# A nanobody on ribosomal protein S16, one trial at a time

The starting design is a nanobody that rests all three binding loops against a eukaryotic 30S ribosomal protein S16, possibly just one domain of it. CDR1 and CDR2 meet the end of a target helix, while CDR2 and CDR3 reach a proline-rich loop. Every structure and binding effect here is computed, not measured.

Target sequence: MVVRLRLQRFGRKALPFYRIVAANARTPRDGKCLEYLGNYNPVPHKITGEKEVQLNADRIRYWLAVGAQPSDRVAWLLAKAGIMPSRPSMLKTRKPKKEAED

Starting nanobody: EVQLVESGGGLVQPGGSLRLSCAASGRTSSINYMGWYRQAPGKGRELVAGILSWNGSTGYADSVKGRFTISRDNAKNTLYLQMNSLRPEDTAVYYCAFRDLRGWYSGGDAKQYWGQGTLVTVSS

Folding the sequences together gives this model.
Amino acid sequence: MVVRLRLQRFGRKALPFYRIVAANARTPRDGKCLEYLGNYNPVPHKITGEKEVQLNADRIRYWLAVGAQPSDRVAWLLAKAGIMPSRPSMLKTRKPKKEAED
Amino acid sequence: EVQLVESGGGLVQPGGSLRLSCAASGRTSSINYMGWYRQAPGKGRELVAGILSWNGSTGYADSVKGRFTISRDNAKNTLYLQMNSLRPEDTAVYYCAFRDLRGWYSGGDAKQYWGQGTLVTVSS
Repeated sequence: MVVRLRLQRFGRKALPFYRIVAANARTPRDGKCLEYLGNYNPVPHKITGEKEVQLNADRIRYWLAVGAQPSDRVAWLLAKAGIMPSRPSMLKTRKPKKEAED
Repeated sequence: EVQLVESGGGLVQPGGSLRLSCAASGRTSSINYMGWYRQAPGKGRELVAGILSWNGSTGYADSVKGRFTISRDNAKNTLYLQMNSLRPEDTAVYYCAFRDLRGWYSGGDAKQYWGQGTLVTVSS
């Protein structure tokens, strides 16, 4: 069984709300998710323009430890939160010239 | 390329213990996940336990929690599974799997390496 960490879209068309879930990759839309892991609002509707992100880091680390495969978007969120390593540079850090490596 | 070789399987009575080993060779520096899976006759392959290389976090299937312990020896590039209080339901072929960091970000299992499997039979 392959477990994936992916976003589920909820809410209305104009107000999307995403949940981060662990789910069986072979169980498509009819498959129930295995666990709710957090939420993500990509649109800053708040007064301050902040995006809401809540992550259950302990449960996410567990699912990663049992081999769950995050989608690229989930992996990005987890790396930004420091829960997993940053994406291996596909070319982003081709030279660390920000530290004057000339 | 990573090559994985499992060992330590065998026949054991209920309540007994076994220690599985998975020796890794080749280019292991990019590996960030190591795990044990098992497949019983007529069933699909299921996760048993896993460990993350960057922080050492472990995870266990509910069916083995408290009885099995995953560990690793980085100096020997070896992954272990200590199996205690074995039950007939634990009978399966056990596989180790290593995942390359790129396999995480590609959204697939393209860079997951598997061993050949080692048979564990728990029978009275």

Numbering runs sequentially along each chain, with no antibody scheme. Target residues are labelled as such, and the rest belong to the nanobody. Each trial is compared with the baseline, the best design so far.

## The proline-rich loop and the helix end

Q: Trp54 and Tyr105 both lie against target Met84 and hydrogen-bond to nearby backbone. What do Trp54→Arg and Tyr105→Asn do?

A: The variant scores below the baseline and has no reliable pose. Two rings covering a largely nonpolar patch become polar groups, a plausible cost, though either could be responsible.

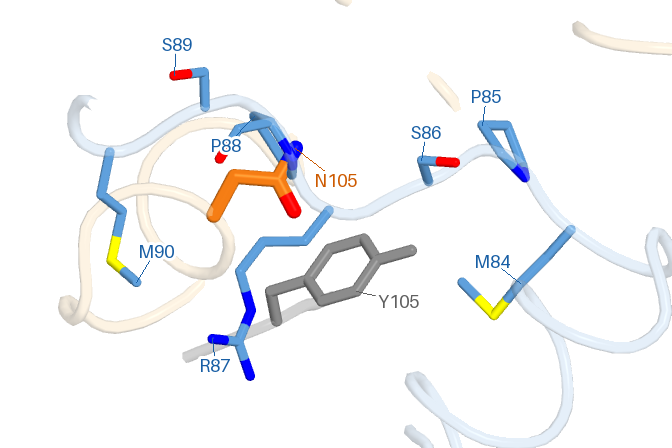
Tyr105→Asn beside target Met84 to Met90, with the old side chain gray, the new one orange and target residues blue. These views use one predicted model apiece and draw its polar contacts as dashes; the text goes by what most predictions agree on, which may be fewer bonds.

Q: Tyr33 sits against target Ala65, Val66 and Gly67. How does Tyr33→Phe fare?

A: It is predicted to bind worse, and its placement is uncertain. Only a hydroxyl is lost, and the contacts don't explain why that matters.

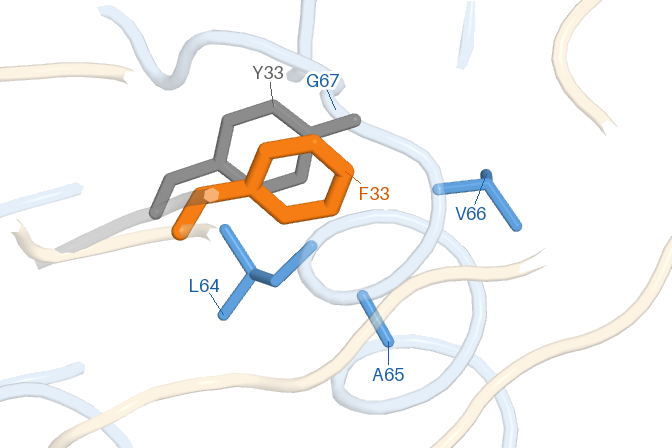
Tyr33→Phe with target Leu64 to Gly67.

Q: Gly59 grazes target Tyr62, Ala65 and Val66, while Asp109 has no steady partner. What about Gly59→Arg with Asp109→Gly?

A: This pair scores below the baseline, without settling convincingly on the target. Arginine may crowd the helix or repel its basic residues.

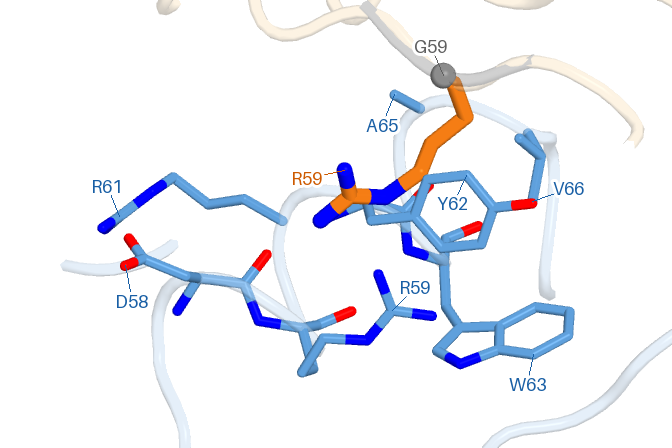
Gly59→Arg near target Arg61, Tyr62, Ala65 and Val66.

Q: Gly50 just reaches target Ala65, and Arg99 hydrogen-bonds to the backbone of target Gly67. What follows from Gly50→Asn and Arg99→Phe?

A: Predicted binding is worse, and no dependable pose emerges. Backbone carbonyls at a helix end welcome donors like arginine, and phenylalanine has none to offer. Asparagine may also be cramped.

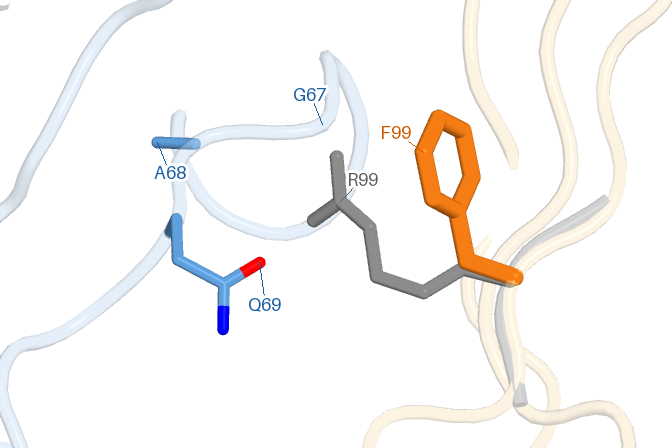
Arg99→Phe with target Gly67, Ala68 and Gln69.

Q: Gly50 and Gly107 lightly brush target Ala65 and Asp72, respectively. How do Gly50→Arg and Gly107→Val compare?

A: They score below the baseline, leaving the pose in doubt. Either glycine might provide clearance or a backbone shape that larger residues cannot.

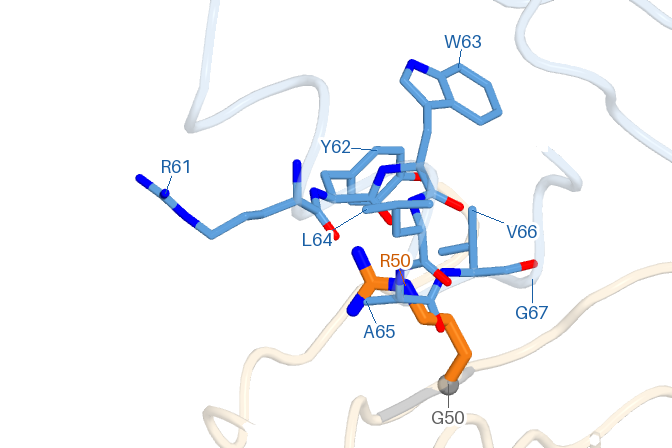
Gly50→Arg facing target Arg61 to Gly67.

Q: Tyr33 covers the helix end, and the backbone of Gly108 hydrogen-bonds to target Gln69. What happens with Tyr33→Ile and Gly108→Asn?

A: The design scores about level with the baseline, which stays. With no trustworthy pose, this is weak evidence that either substitution is tolerated.

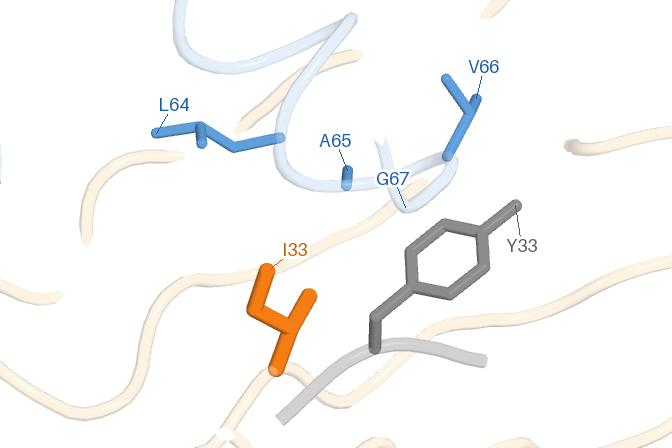
Tyr33→Ile with target Leu64 to Gly67.

## Along CDR3 and CDR2

Q: Leu101 touches target Pro88, and Trp104 touches target Leu64, Ala68, Pro70 and Met84. What comes of Leu101→Tyr with Trp104→Leu?

A: The pair is predicted to bind better and becomes the baseline. Tyr101 now lies on target Pro70, and Leu104 meets target Pro70 and Ala75. Aromatic rings stack well on proline, so relocating the ring may improve the fit, though neither substitution is tested alone.

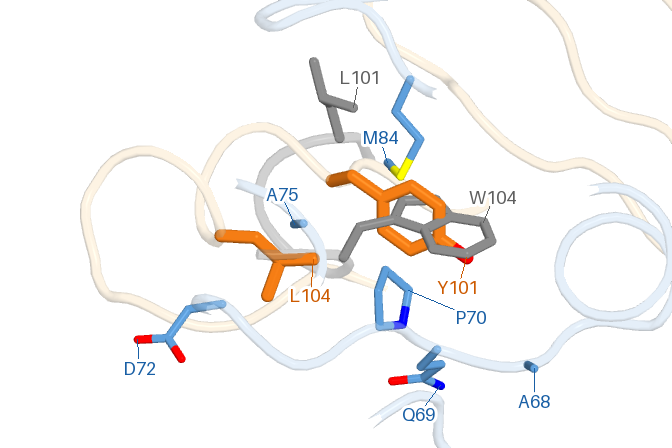
Leu101→Tyr and Trp104→Leu around target Pro70, Ala75 and Met84.

Q: Gly50 still skims target Ala65. Arg99 bonds to target Gly67 and now leans on target Gln69. What do Gly50→Leu and Arg99→Tyr bring?

A: They score far below the baseline, and the complex cannot be modelled with confidence. Added bulk at 50 and the loss of arginine's backbone bond are both suspects.

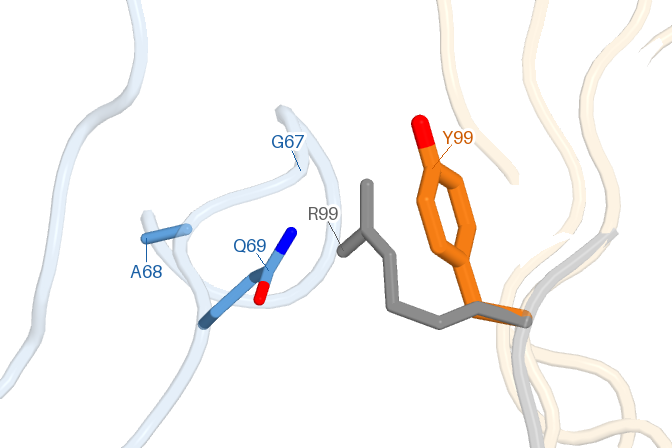
Arg99→Tyr with target Gly67, Ala68 and Gln69.

Q: Leu52 rests on target Leu64 and Ala65, while Ser53 makes no lasting contact. How about Leu52→Glu and Ser53→Thr?

A: Binding is predicted to be far worse, with no clear pose. Pressing a charge against nonpolar side chains is the likelier problem, even with target Arg61 nearby.

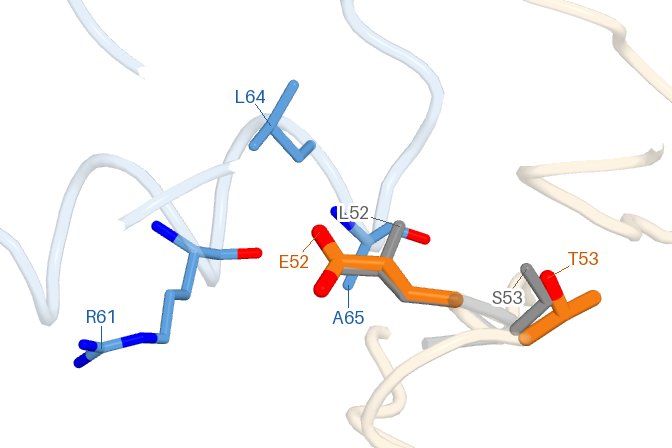
Leu52→Glu and Ser53→Thr near target Arg61, Leu64 and Ala65.

Q: Asn55 grazes target Arg61. Tyr105 contacts target Ala75 and Pro88 and bonds to the backbone of target Pro85. Where do Asn55→Tyr and Tyr105→Ala land?

A: They score below the baseline. Tyr55 and Leu52 both gain contact with target Arg61, but Ala105 only brushes target Asp72. The lost ring and hydrogen bond probably outweigh the gains.

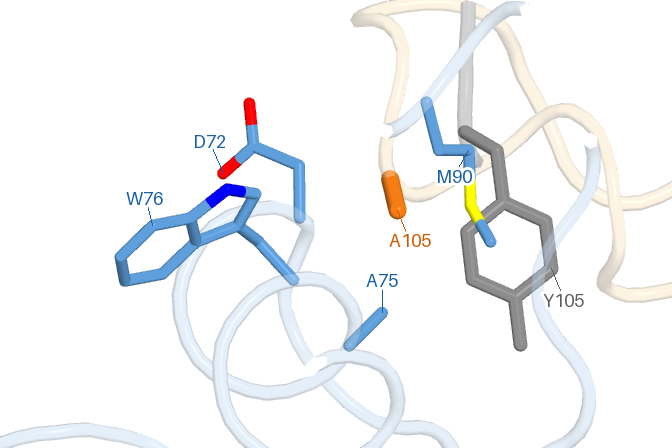
Tyr105→Ala near target Asp72, Ala75, Trp76 and Met90.

Q: Arg99 and Tyr105 bond to the target backbone at Gly67 and Pro85, respectively. What is the effect of Arg99→Asp with Tyr105→Gln?

A: The result scores far below the baseline, its pose unresolved. Aspartate cannot donate to a carbonyl, and glutamine lacks tyrosine's broad face, so both anchors may be lost.

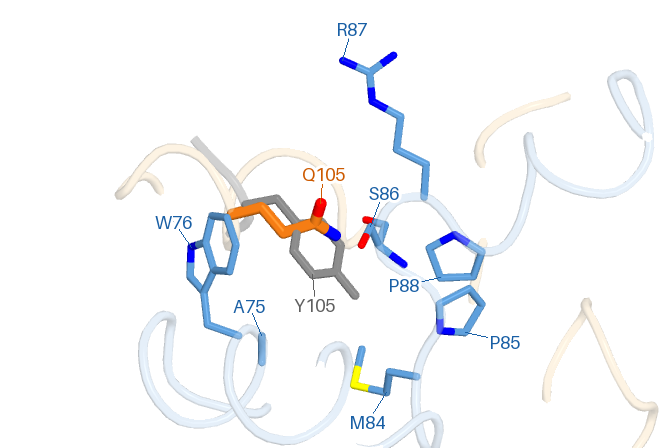
Tyr105→Gln near target Ala75, Trp76 and Met84 to Pro88.

## The rim and the target's tail

Q: Neither Ile31 nor Ser106 touches the target consistently. What do Ile31→Thr and Ser106→Val change?

A: Together they score above the baseline, and both carry forward. Thr31 now meets target Pro85, while Val106 has no regular partner. The smaller threonine may let CDR1 settle closer, but valine could also help by shaping CDR3.

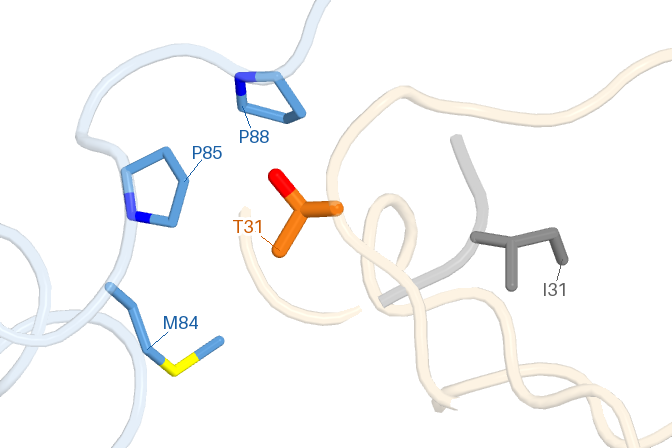
Ile31→Thr with target Met84, Pro85 and Pro88.

Q: Ser57 only skirts target Arg61 and Ala65. How does Ser57→Val do?

A: This single substitution is predicted to bind better and is kept. Val57 nestles against target Arg61, probably because its methyl groups suit arginine's hydrocarbon stem. Elsewhere, framework Asn77 picks up target Thr93.

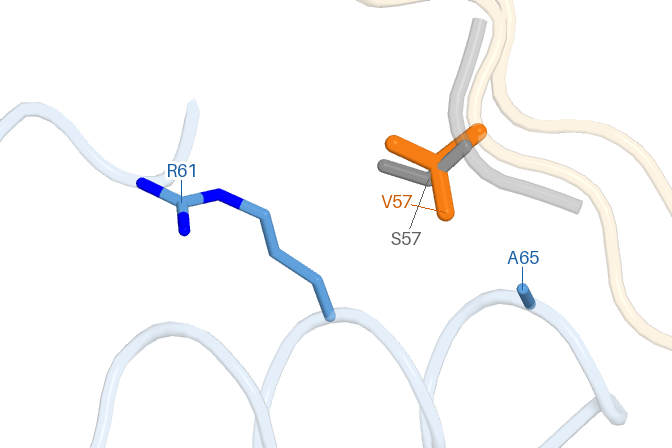
Ser57→Val with target Arg61 and Ala65.

Q: Tyr105 now spans target Met84, Pro85, Ser86 and Pro88, keeping its backbone bond, and Gly108 grazes target Asp72. What about Tyr105→Ile and Gly108→Thr?

A: The variant scores below the baseline. Ile105 retains only target Pro88, and Thr108 finds no steady contact. Hydrophobicity alone seems unable to replace tyrosine's reach and hydroxyl.

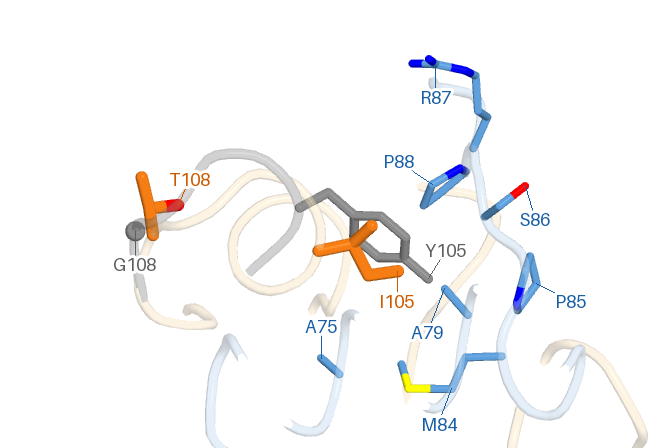
Tyr105→Ile and Gly108→Thr near target Ala75, Ala79 and Met84 to Pro88.

Q: Thr28 touches target Leu91 and pairs with it backbone to backbone, while Tyr33 sits on target Ala65 and Gly67. What results from Thr28→Tyr and Tyr33→Phe?

A: Predicted binding is better, making this the new baseline. Tyr28 keeps the old interactions and adds packing and a hydrogen bond with target Thr93. Gly26 pairs with that residue's backbone, Arg27 meets target Lys92, and Ser25 meets target Lys95.

Phe33 keeps tyrosine's contacts. Because it scores below the starting design when tried alone, the longer strand pairing around Tyr28 is the likelier source of the gain, although the background has changed too.

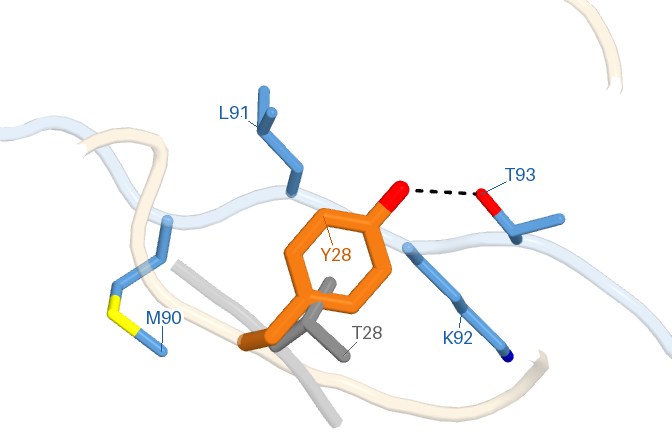
Thr28→Tyr along target Met90 to Thr93.

Q: Ser29 lightly touches target Pro88, Ser89 and Met90, and Gly50 remains close to target Ala65. How do Ser29→Arg and Gly50→Leu turn out?

A: They score far below the baseline. The nanobody adopts a different pose, with Arg29 on target Glu101 and Leu50 on target Arg61. The added bulk may not fit the earlier arrangement.

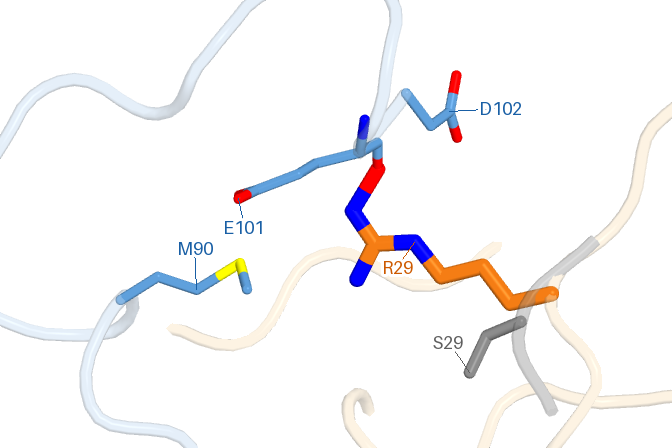
Ser29→Arg with target Met90, Glu101 and Asp102.

## The whole interface

The best design carries Thr28→Tyr, Ile31→Thr, Tyr33→Phe, Ser57→Val, Leu101→Tyr, Trp104→Leu and Ser106→Val. It scores far above the start, and its interface is modelled with confidence.

Final nanobody: EVQLVESGGGLVQPGGSLRLSCAASGRYSSTNFMGWYRQAPGKGRELVAGILSWNGVTGYADSVKGRFTISRDNAKNTLYLQMNSLRPEDTAVYYCAFRDYRGLYVGGDAKQYWGQGTLVTVSS

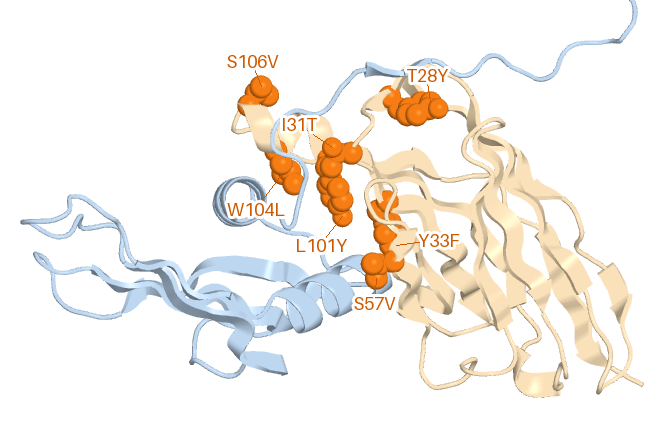
The final complex, with the target pale blue, the nanobody pale orange and substituted side chains as orange spheres.

## What this target wants

Around the target's helix end, the predictions favor nonpolar side chains and a backbone anchor: Leu52 on target Leu64 and Ala65, Val57 on target Arg61, and Arg99 donating to target Gly67.

Near the target's prolines, they favor aromatic rings. Trp54 and Tyr105 combine packing around target Pro85 with hydrogen bonds to the backbone, while Tyr101 shares target Pro70 with the smaller Leu104. Along the tail, they favor CDR1 pairing with target Ser89 to Thr93, with tyrosine at 28 and small residues at 30 and 31.

They argue against enlarging Gly50, putting a charge at 52, or replacing Arg99 or Tyr105. Those warnings all come from paired substitutions, so the individual costs remain inferences.